How mutations reshape an antibody interface with a YlxR family protein

The target is a YlxR family protein from Chloroflexota, possibly just one domain of it. The site is a pair of helices toward its C-terminus and the loops beside them. All structures and binding effects here come from computation, not from laboratory measurement.

Target sequence: MSPKKKHRPQRTCIACREVKDKQALLRIVRTSEQRIVVDETGKAQGRGAYLCKQVACWQKALDRGIIGRALKAPLTDQDAEALRQYASEIL

Starting antibody Fv: VH: EVQLVESGGGVVQPGGSLRLSCAVSGFTVSSAAMHWVRQAPGKGLDWVSLILKGGGDKYYADSVKGRFTISRDSSKNSLYLQMNSLRTEDTALYYCAKMVVITKTKLLAALLIWGQGTMVTVSS VL: DIQMTQSPSSLSASVGDRVTITCRASQSIDSALNWYQQKPGKAPKLLIYVASSLQSGVPSRFSGSGSGTDFTLTISSLQPEDFATYYCQQYYTNEPTFGPGTKVDIK

Folding the sequences together gives this model.
Amino acid sequence: MSPKKKHRPQRTCIACREVKDKQALLRIVRTSEQRIVVDETGKAQGRGAYLCKQVACWQKALDRGIIGRALKAPLTDQDAEALRQYASEIL
Amino acid sequence: EVQLVESGGGVVQPGGSLRLSCAVSGFTVSSAAMHWVRQAPGKGLDWVSLILKGGGDKYYADSVKGRFTISRDSSKNSLYLQMNSLRTEDTALYYCAKMVVITKTKLLAALLIWGQGTMVTVSS
Amino acid sequence: DIQMTQSPSSLSASVGDRVTITCRASQSIDSALNWYQQKPGKAPKLLIYVASSLQSGVPSRFSGSGSGTDFTLTISSLQPEDFATYYCQQYYTNEPTFGPGTKVDIK
Repeated sequence: MSPKKKHRPQRTCIACREVKDKQALLRIVRTSEQRIVVDETGKAQGRGAYLCKQVACWQKALDRGIIGRALKAPLTDQDAEALRQYASEIL
Repeated sequence: EVQLVESGGGVVQPGGSLRLSCAVSGFTVSSAAMHWVRQAPGKGLDWVSLILKGGGDKYYADSVKGRFTISRDSSKNSLYLQMNSLRTEDTALYYCAKMVVITKTKLLAALLIWGQGTMVTVSS
Repeated sequence: DIQMTQSPSSLSASVGDRVTITCRASQSIDSALNWYQQKPGKAPKLLIYVASSLQSGVPSRFSGSGSGTDFTLTISSLQPEDFATYYCQQYYTNEPTFGPGTKVDIK
């Protein structure tokens, strides 16, 4: 039995539902304090979800309750504003 | 106050190369997502390329992928489009444009500030 | 690739007319749609973003509506400075395609 090929990890964007290489996505995570933040290192502890580096994906996720459902926690106004600001700085 | 000025257009034969420049003033070129958009004479707008801010991820229209490269140089505050293997259908006025990503309460992706364009003619 | 169409391709109208231009996407793009105005020899100017939001400095006679696949730009009372070509553009993806344009001419 030959060894399996290594390949780059892939994840699904919670907004557009497309599968992409993990490095093409931004991870958001629910922390132990129940805050929802961007996980720039990919190492943060907690339940995570992924978004494309596309403005429309972030707009859809922030407008439609998608983040709260994916992370099983309410998205507070404070966390939503921080996520919106983060997206505007990198896109 | 904010201004984009394109240059580097000209006449070139098919298969040739050109490098377009977009001189940016009023903001730092790396602080905004930037686009190239072209318009063939008498025709509509045709999106060409995007470079995001931050890490600078790059995107291209299928018609130019593998032939064109978008880049920027913060020391010269300029955006570039390297165009290789040019074809007659690449003949157009080329604009650079600055993208706006957020208003106070809403994310968007709109081309707010445009240059006046530089003409590229690809002909035998 | 998301294809954008516009209707009509051109129209003639008189000052004071109500003008309606439509844009259709080949798939749902939610509200990720912009409208631009372009006059001959000039760069495009942003009119409407996010389908219906009016850009600063744009007269209130311009309005946008729609979501999903079907979008409309309306000029409630056409003015002499509104004779131009109008383009829709989707930004649902990072390959933001334009519609083919609608030319509005004086009758």

Residues are numbered sequentially along each chain, not by an antibody scheme. Antibody residues are marked VH or VL, and all others belong to the target. Each step is made from, and compared with, the best design so far.

Step 1. The mutations are VH Leu52→Ser and VL Asn94→Asp. The leucine rests on the target's terminal Leu91, while the asparagine hydrogen-bonds to the Lys53 backbone and lies against Gln54. Predicted binding is far weaker, and both are dropped. No reliable pose emerges, so the cause is uncertain, though losing a hydrophobic contact and a side-chain hydrogen-bond donor could both matter.

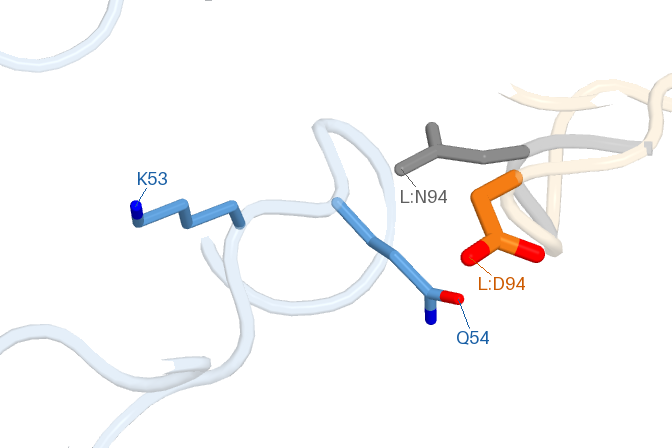
VL Asn94→Asp, overlaid on the earlier pose near Lys53 and Gln54, with the old side chain gray, the new one orange and target residues blue. The close-ups each come from a single predicted structure, whose polar contacts are dashed; the text counts only contacts that most of the models share.

Step 2. VL Tyr91→Leu replaces a ring that grazes Val55 and Ala56, and VL Asn94→Glu replaces the amide bonded to the Lys53 backbone. The pair is predicted to be severely damaging and is discarded. Again the pose is unreliable. Like aspartate, glutamate cannot donate that hydrogen bond, which may contribute.

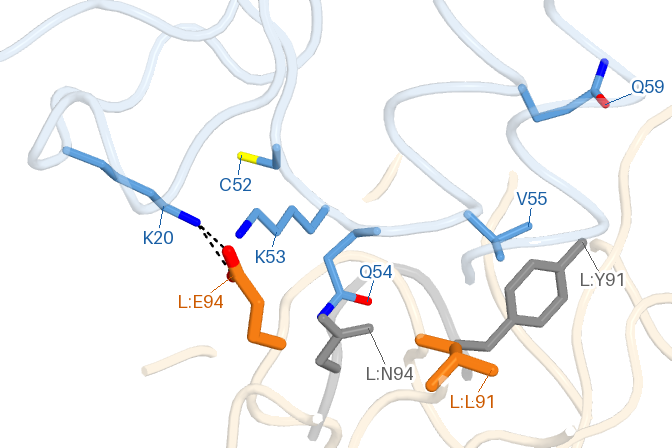
VL Asn94→Glu and VL Tyr91→Leu with target Lys53, Gln54, Val55 and Gln59.

Step 3. VH Asp57→Glu lengthens a residue salt-bridged to Lys53, and VL Tyr92→Ser shrinks one that brushes Gln54, Ala56 and Lys60. These are predicted to be tolerated, without gain, and are not kept. The salt bridge survives, and the tyrosine apparently had little contact to lose.

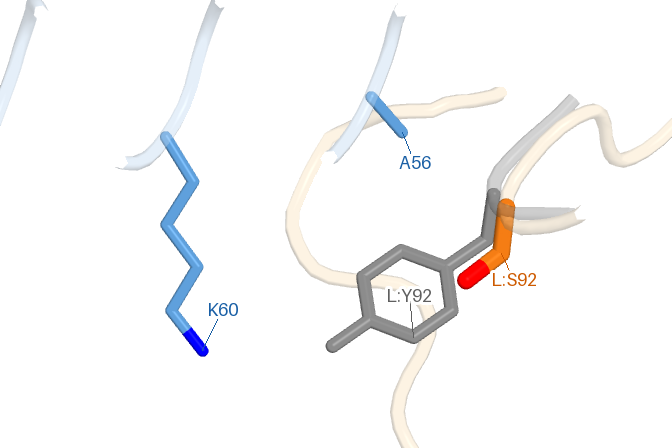
VL Tyr92→Ser beside target Ala56 and Lys60.

Step 4. VH Gly54→Arg adds a side chain in CDR-H2, where glycine hardly reaches Glu89 and Ile90. This is predicted to boost binding and is carried forward. The arginine forms a salt bridge with Glu40, hydrogen-bonds to Tyr86, and meets Ile90 through both packing and a backbone hydrogen bond. A long, positive side chain seems to suit this acidic neighbourhood, although VH Lys53 gives up its Ile90 contact.

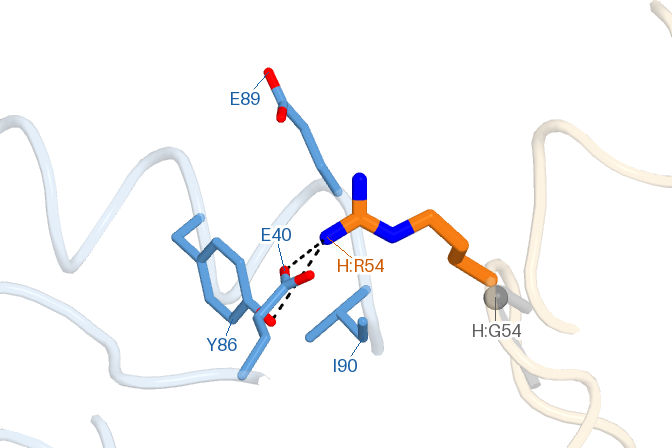
VH Gly54→Arg among target Glu40, Tyr86, Glu89 and Ile90.

Step 5. VH Leu52→Asn changes the partner of Leu91, and VH Ala109→Val enlarges a residue set against Val55. Predicted affinity falls sharply, so neither stays. The asparagine moves to Ile90, bonding to its backbone, and both it and VH Val101 are now off Leu91. The valine still touches Val55. Lost hydrophobic cover for Leu91 is a plausible cause, but crowding by the valine cannot be excluded.

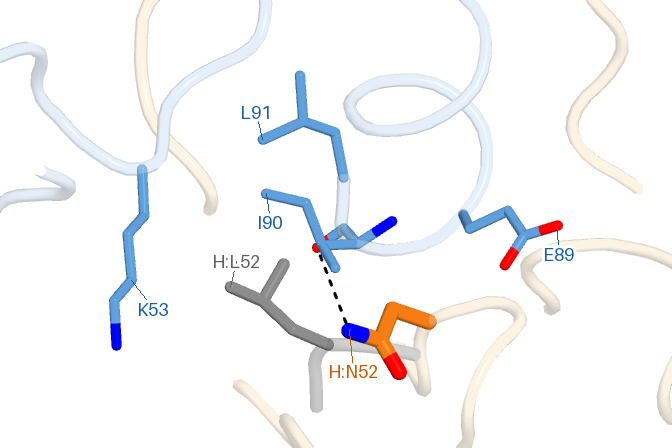
VH Leu52→Asn with target Lys53, Glu89, Ile90 and Leu91.

Step 6. The mutations are VH Ile102→Tyr, VH Leu108→Val and VL Asp30→Arg. The isoleucine lies on Arg84 and Ser88, the leucine skims Val55, and the aspartate pairs with Lys60. The set is predicted to be harmful and is rejected. The tyrosine finds no stable contact, and the valine still only skims Val55. The arginine gains a salt bridge to Asp63 but sits against Lys60 and near Arg64, so repulsion may add to the lost packing.

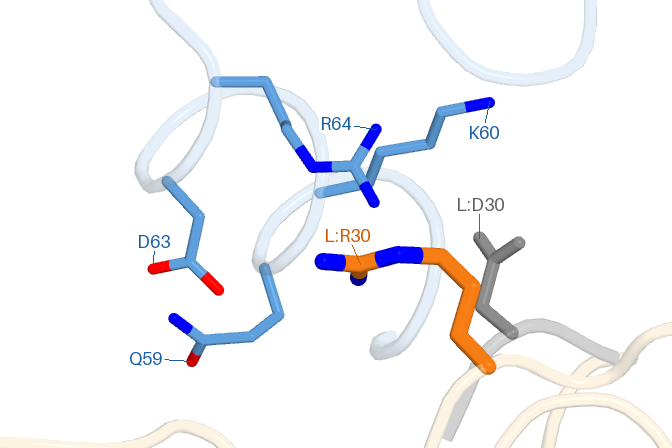
VL Asp30→Arg near target Lys60, Asp63 and Arg64.

Step 7. VH Lys53→Gly removes a residue that bonds to the Ser88 backbone and leans on Glu89. With it come VH Thr103→Ile, which has no steady contact beforehand, and VL Ala32→Phe, where alanine just reaches Ala56. Predicted binding is stronger, and all three are kept. The phenylalanine covers Ala56, Gln59 and Lys60, while the isoleucine remains unengaged. VH Arg54 now makes a salt bridge and a backbone bond with Glu89, and VH Gly55 takes over the backbone bond to Ile90. Added ring packing and a resettled CDR-H2 could each explain the gain.

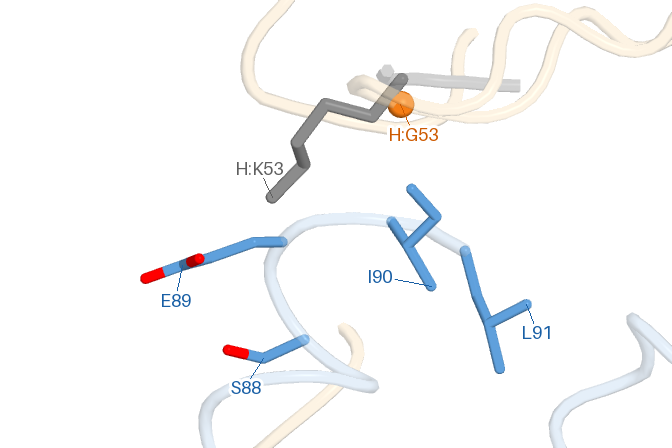
VH Lys53→Gly alongside target Ser88, Glu89, Ile90 and Leu91.

Step 8. VL Tyr91→Leu is made alone, at a point where the tyrosine hydrogen-bonds to Gln59. It is predicted to diminish binding, and tyrosine stays. Leucine makes no lasting contact, probably because it lacks the reach and the hydroxyl. Contacts also shift in CDR-H3, and VL Asp30 loses a salt bridge to Arg64.

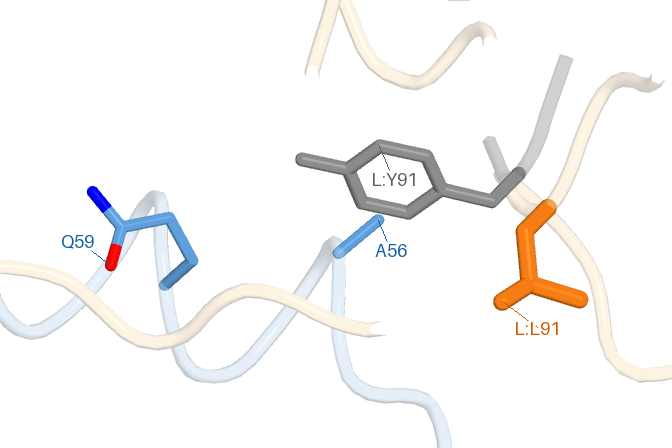
VL Tyr91→Leu near target Ala56 and Gln59.

Step 9. VH Gly55→Leu and VL Tyr92→Thr alter residues that make backbone hydrogen bonds with Ile90 and Gln54, respectively. The pair is predicted to be advantageous and is adopted. The leucine keeps its backbone bond and nestles against Lys53 and Ile90, while the threonine makes only glancing contact. VH Arg54 regains its Ile90 backbone bond, and VL Tyr91 settles onto Ala56. New hydrophobic packing is a likely contributor, though neither mutation is tested alone.

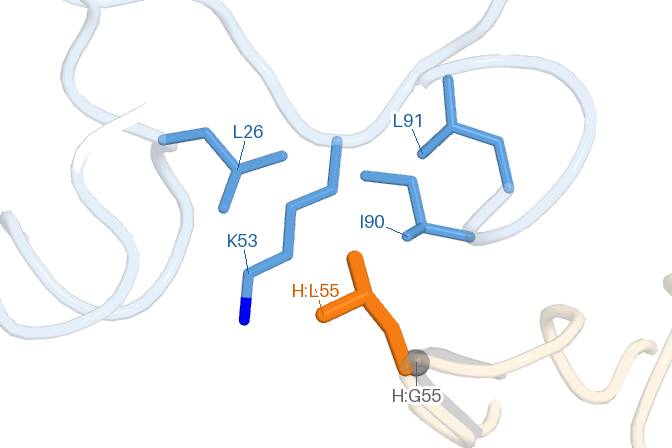
VH Gly55→Leu with target Leu26, Lys53, Ile90 and Leu91.

Step 10. The mutations are VH Leu52→Ile, VH Leu107→Phe and VL Val50→Leu. VH Leu52 rests on Leu91, and VL Val50 grazes Gln59. VH Leu107 sits among Trp58, Gln59, Arg84 and Ala87, with a backbone hydrogen bond to Gln59. Predicted affinity falls, and none is retained. Yet the phenylalanine adds Val55 and Leu62, the isoleucine adds Lys53, and VL Leu50 still grazes Gln59. Although VL Tyr91 leaves Ala56, the contacts do not clearly explain the drop.

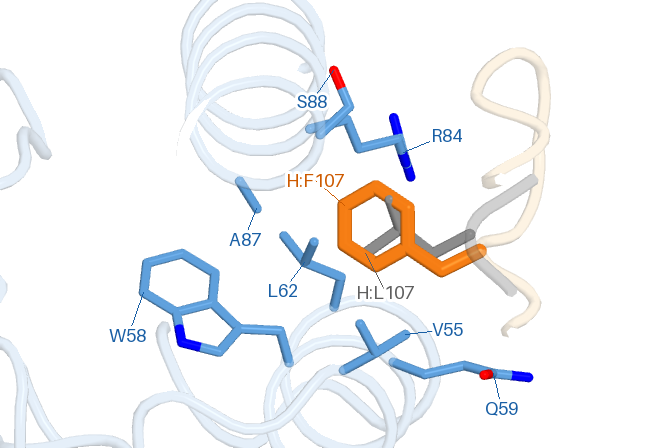
VH Leu107→Phe amid target Val55, Trp58, Gln59, Leu62, Arg84 and Ala87.

Step 11. VH Asp57→Leu removes the charge that pairs with Lys53. This is predicted to be harmless but no better, so aspartate remains. Leucine scarcely touches the lysine, suggesting that the salt bridge contributes little, perhaps because water competes for both charges.

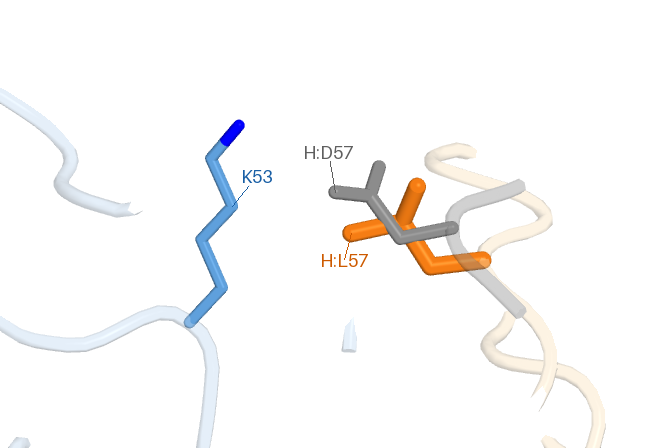
VH Asp57→Leu next to target Lys53.

Step 12. VH Asp57→Gln neutralises the same partner of Lys53, and VH Val101→Ser changes a residue lying on Val55 and Ser88. Predicted binding is essentially unchanged, and the pair is set aside. The glutamine hardly meets Lys53, and the serine keeps only Ser88. VH Arg54 also loses its Ile90 backbone bond, and VH Ile102 leaves Arg84. These contacts appear dispensable here.

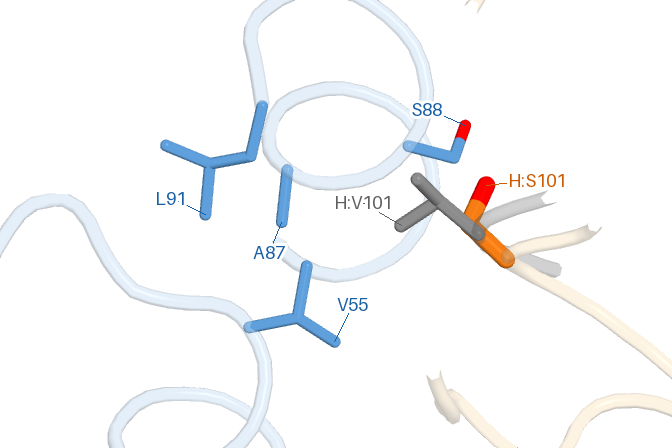
VH Val101→Ser near target Val55, Ala87, Ser88 and Leu91.

Step 13. VH Thr105→Tyr replaces a light contact with Glu81 and Arg84, and VH Leu107→Ser replaces the residue lodged between the helices. Together they are predicted to diminish binding and are dropped. The tyrosine merely brushes Asp63, and the serine retains only Gln59 packing, so it is probably too small and polar for this hollow. CDR-H2 also loses bonds to Glu89 and Ile90.

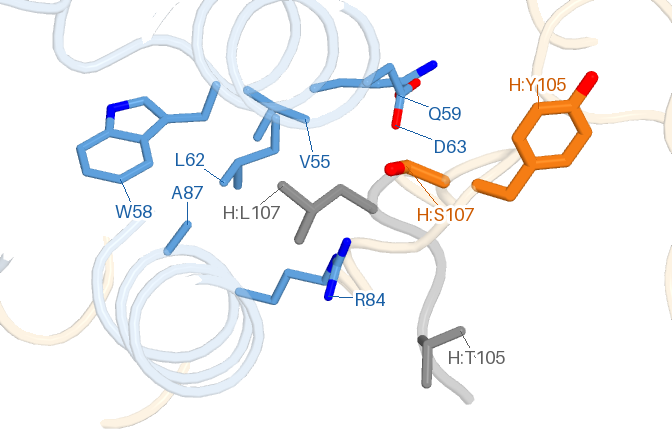
VH Leu107→Ser and VH Thr105→Tyr with target Trp58, Gln59, Asp63, Arg84 and Ala87.

Step 14. VL Val50→Asn puts a polar group where valine grazes Gln59. It is predicted to be tolerated with no benefit, and valine stays. The asparagine contact is equally faint, as fits a peripheral position.

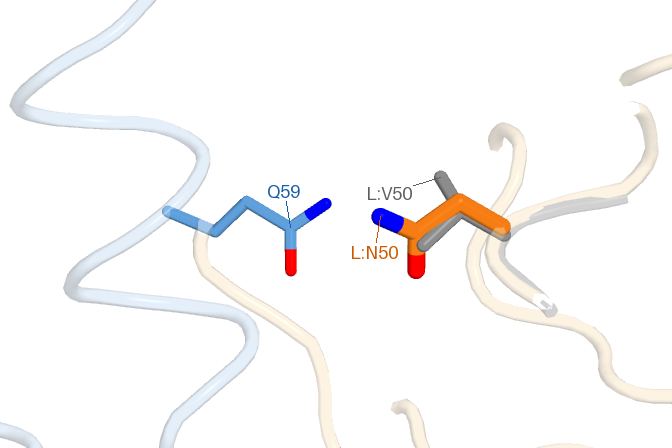
VL Val50→Asn beside target Gln59.

Step 15. The mutations are VH Arg54→Lys, VH Leu108→Pro and VL Tyr91→Ile. The arginine holds Glu89 and Ile90, the leucine skims Val55 and Gln59, and the tyrosine lies on Ala56 and bonds to Gln59. The combination is predicted to be very harmful and is discarded. Lysine keeps only the Ile90 packing, losing the salt bridge and backbone bonds, and isoleucine has no steady contact. Proline barely reaches Gln59 and may distort CDR-H3, where VH Ile102 lets go of Arg84 and Ser88. Any of the three could contribute.

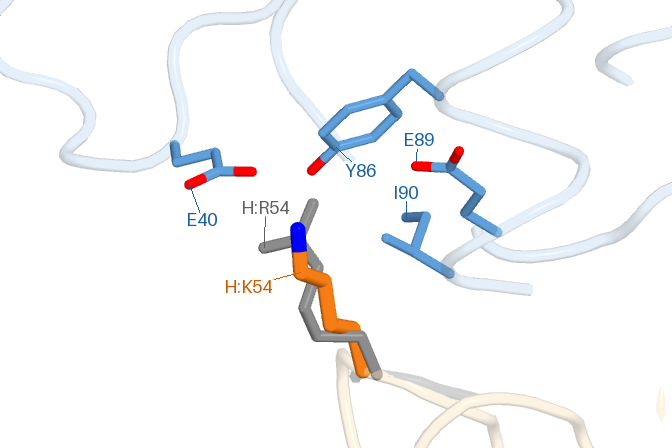
VH Arg54→Lys among target Glu40, Tyr86, Glu89 and Ile90.

Step 16. VH Leu107→Ile reshapes the residue between the helices, and VL Asn94→Tyr replaces the amide at Lys53 and Gln54. Predicted affinity falls steeply, and both are rejected. The isoleucine misses Trp58 and Ala87 and loses the Gln59 backbone bond. The tyrosine touches Lys53 and Gln54 but bonds to the Ala24 backbone instead, and VH Arg54 loses its bonds to Glu89 and Ile90. Poorer fit at either position may displace the whole interface.

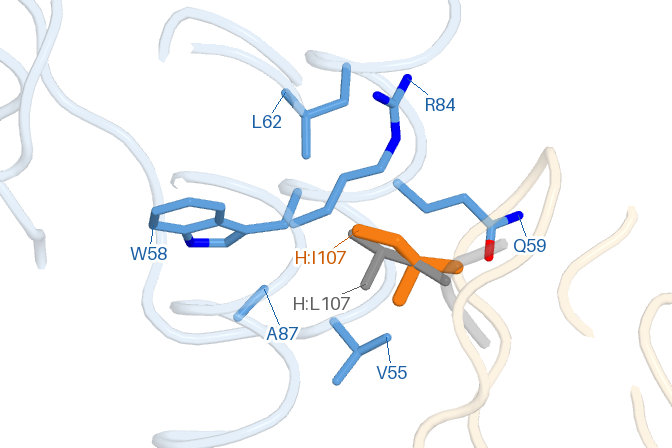
VH Leu107→Ile amid target Trp58, Gln59, Arg84 and Ala87.

The best design overall comes from step 9 and carries VH Lys53→Gly, Gly54→Arg, Gly55→Leu and Thr103→Ile, plus VL Ala32→Phe and Tyr92→Thr. Its predicted binding is far stronger than the start's, and its interface is modelled with confidence.

Final sequence: VH: EVQLVESGGGVVQPGGSLRLSCAVSGFTVSSAAMHWVRQAPGKGLDWVSLILGRLGDKYYADSVKGRFTISRDSSKNSLYLQMNSLRTEDTALYYCAKMVVIIKTKLLAALLIWGQGTMVTVSS VL: DIQMTQSPSSLSASVGDRVTITCRASQSIDSFLNWYQQKPGKAPKLLIYVASSLQSGVPSRFSGSGSGTDFTLTISSLQPEDFATYYCQQYTTNEPTFGPGTKVDIK

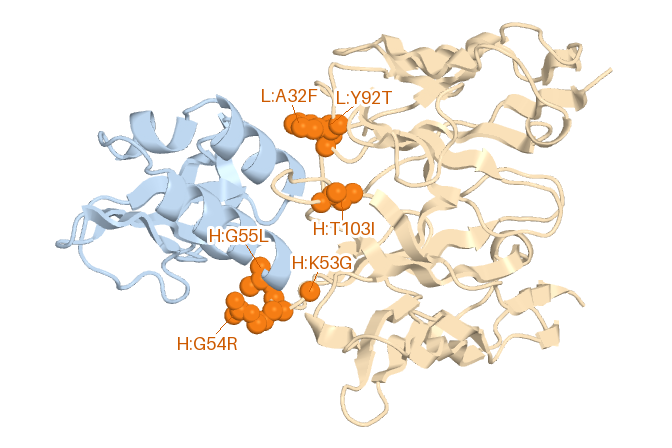
The whole final complex, with the target pale blue, the antibody pale orange and side chains that differ from the start as orange spheres.

So what does this target want? Along its C-terminal end, the predictions favor backbone hydrogen bonds from CDR-H2, arginine at VH 54 near Glu89, and leucines at VH 52 and 55 against Leu91 and Ile90. Between the helices they favor leucine at VH 107, with VH Ile102 on Arg84 and Ser88. Around Ala56 and Gln59 they favor aromatics, VL Phe32 and the hydrogen-bonding VL Tyr91. VL Asn94 suits the Lys53 backbone, and VL Asp30 complements Lys60 and Arg64. VH 57, VH 101, VL 50 and VL 92 appear more forgiving.

The predictions argue against aliphatic replacements at VL 91, positive charge at VL 30, and replacing VH Leu52, VH Leu107 or VL Asn94, even with similar residues. Apart from VL 91, those warnings rest on combined mutations, so the role of each position is an inference.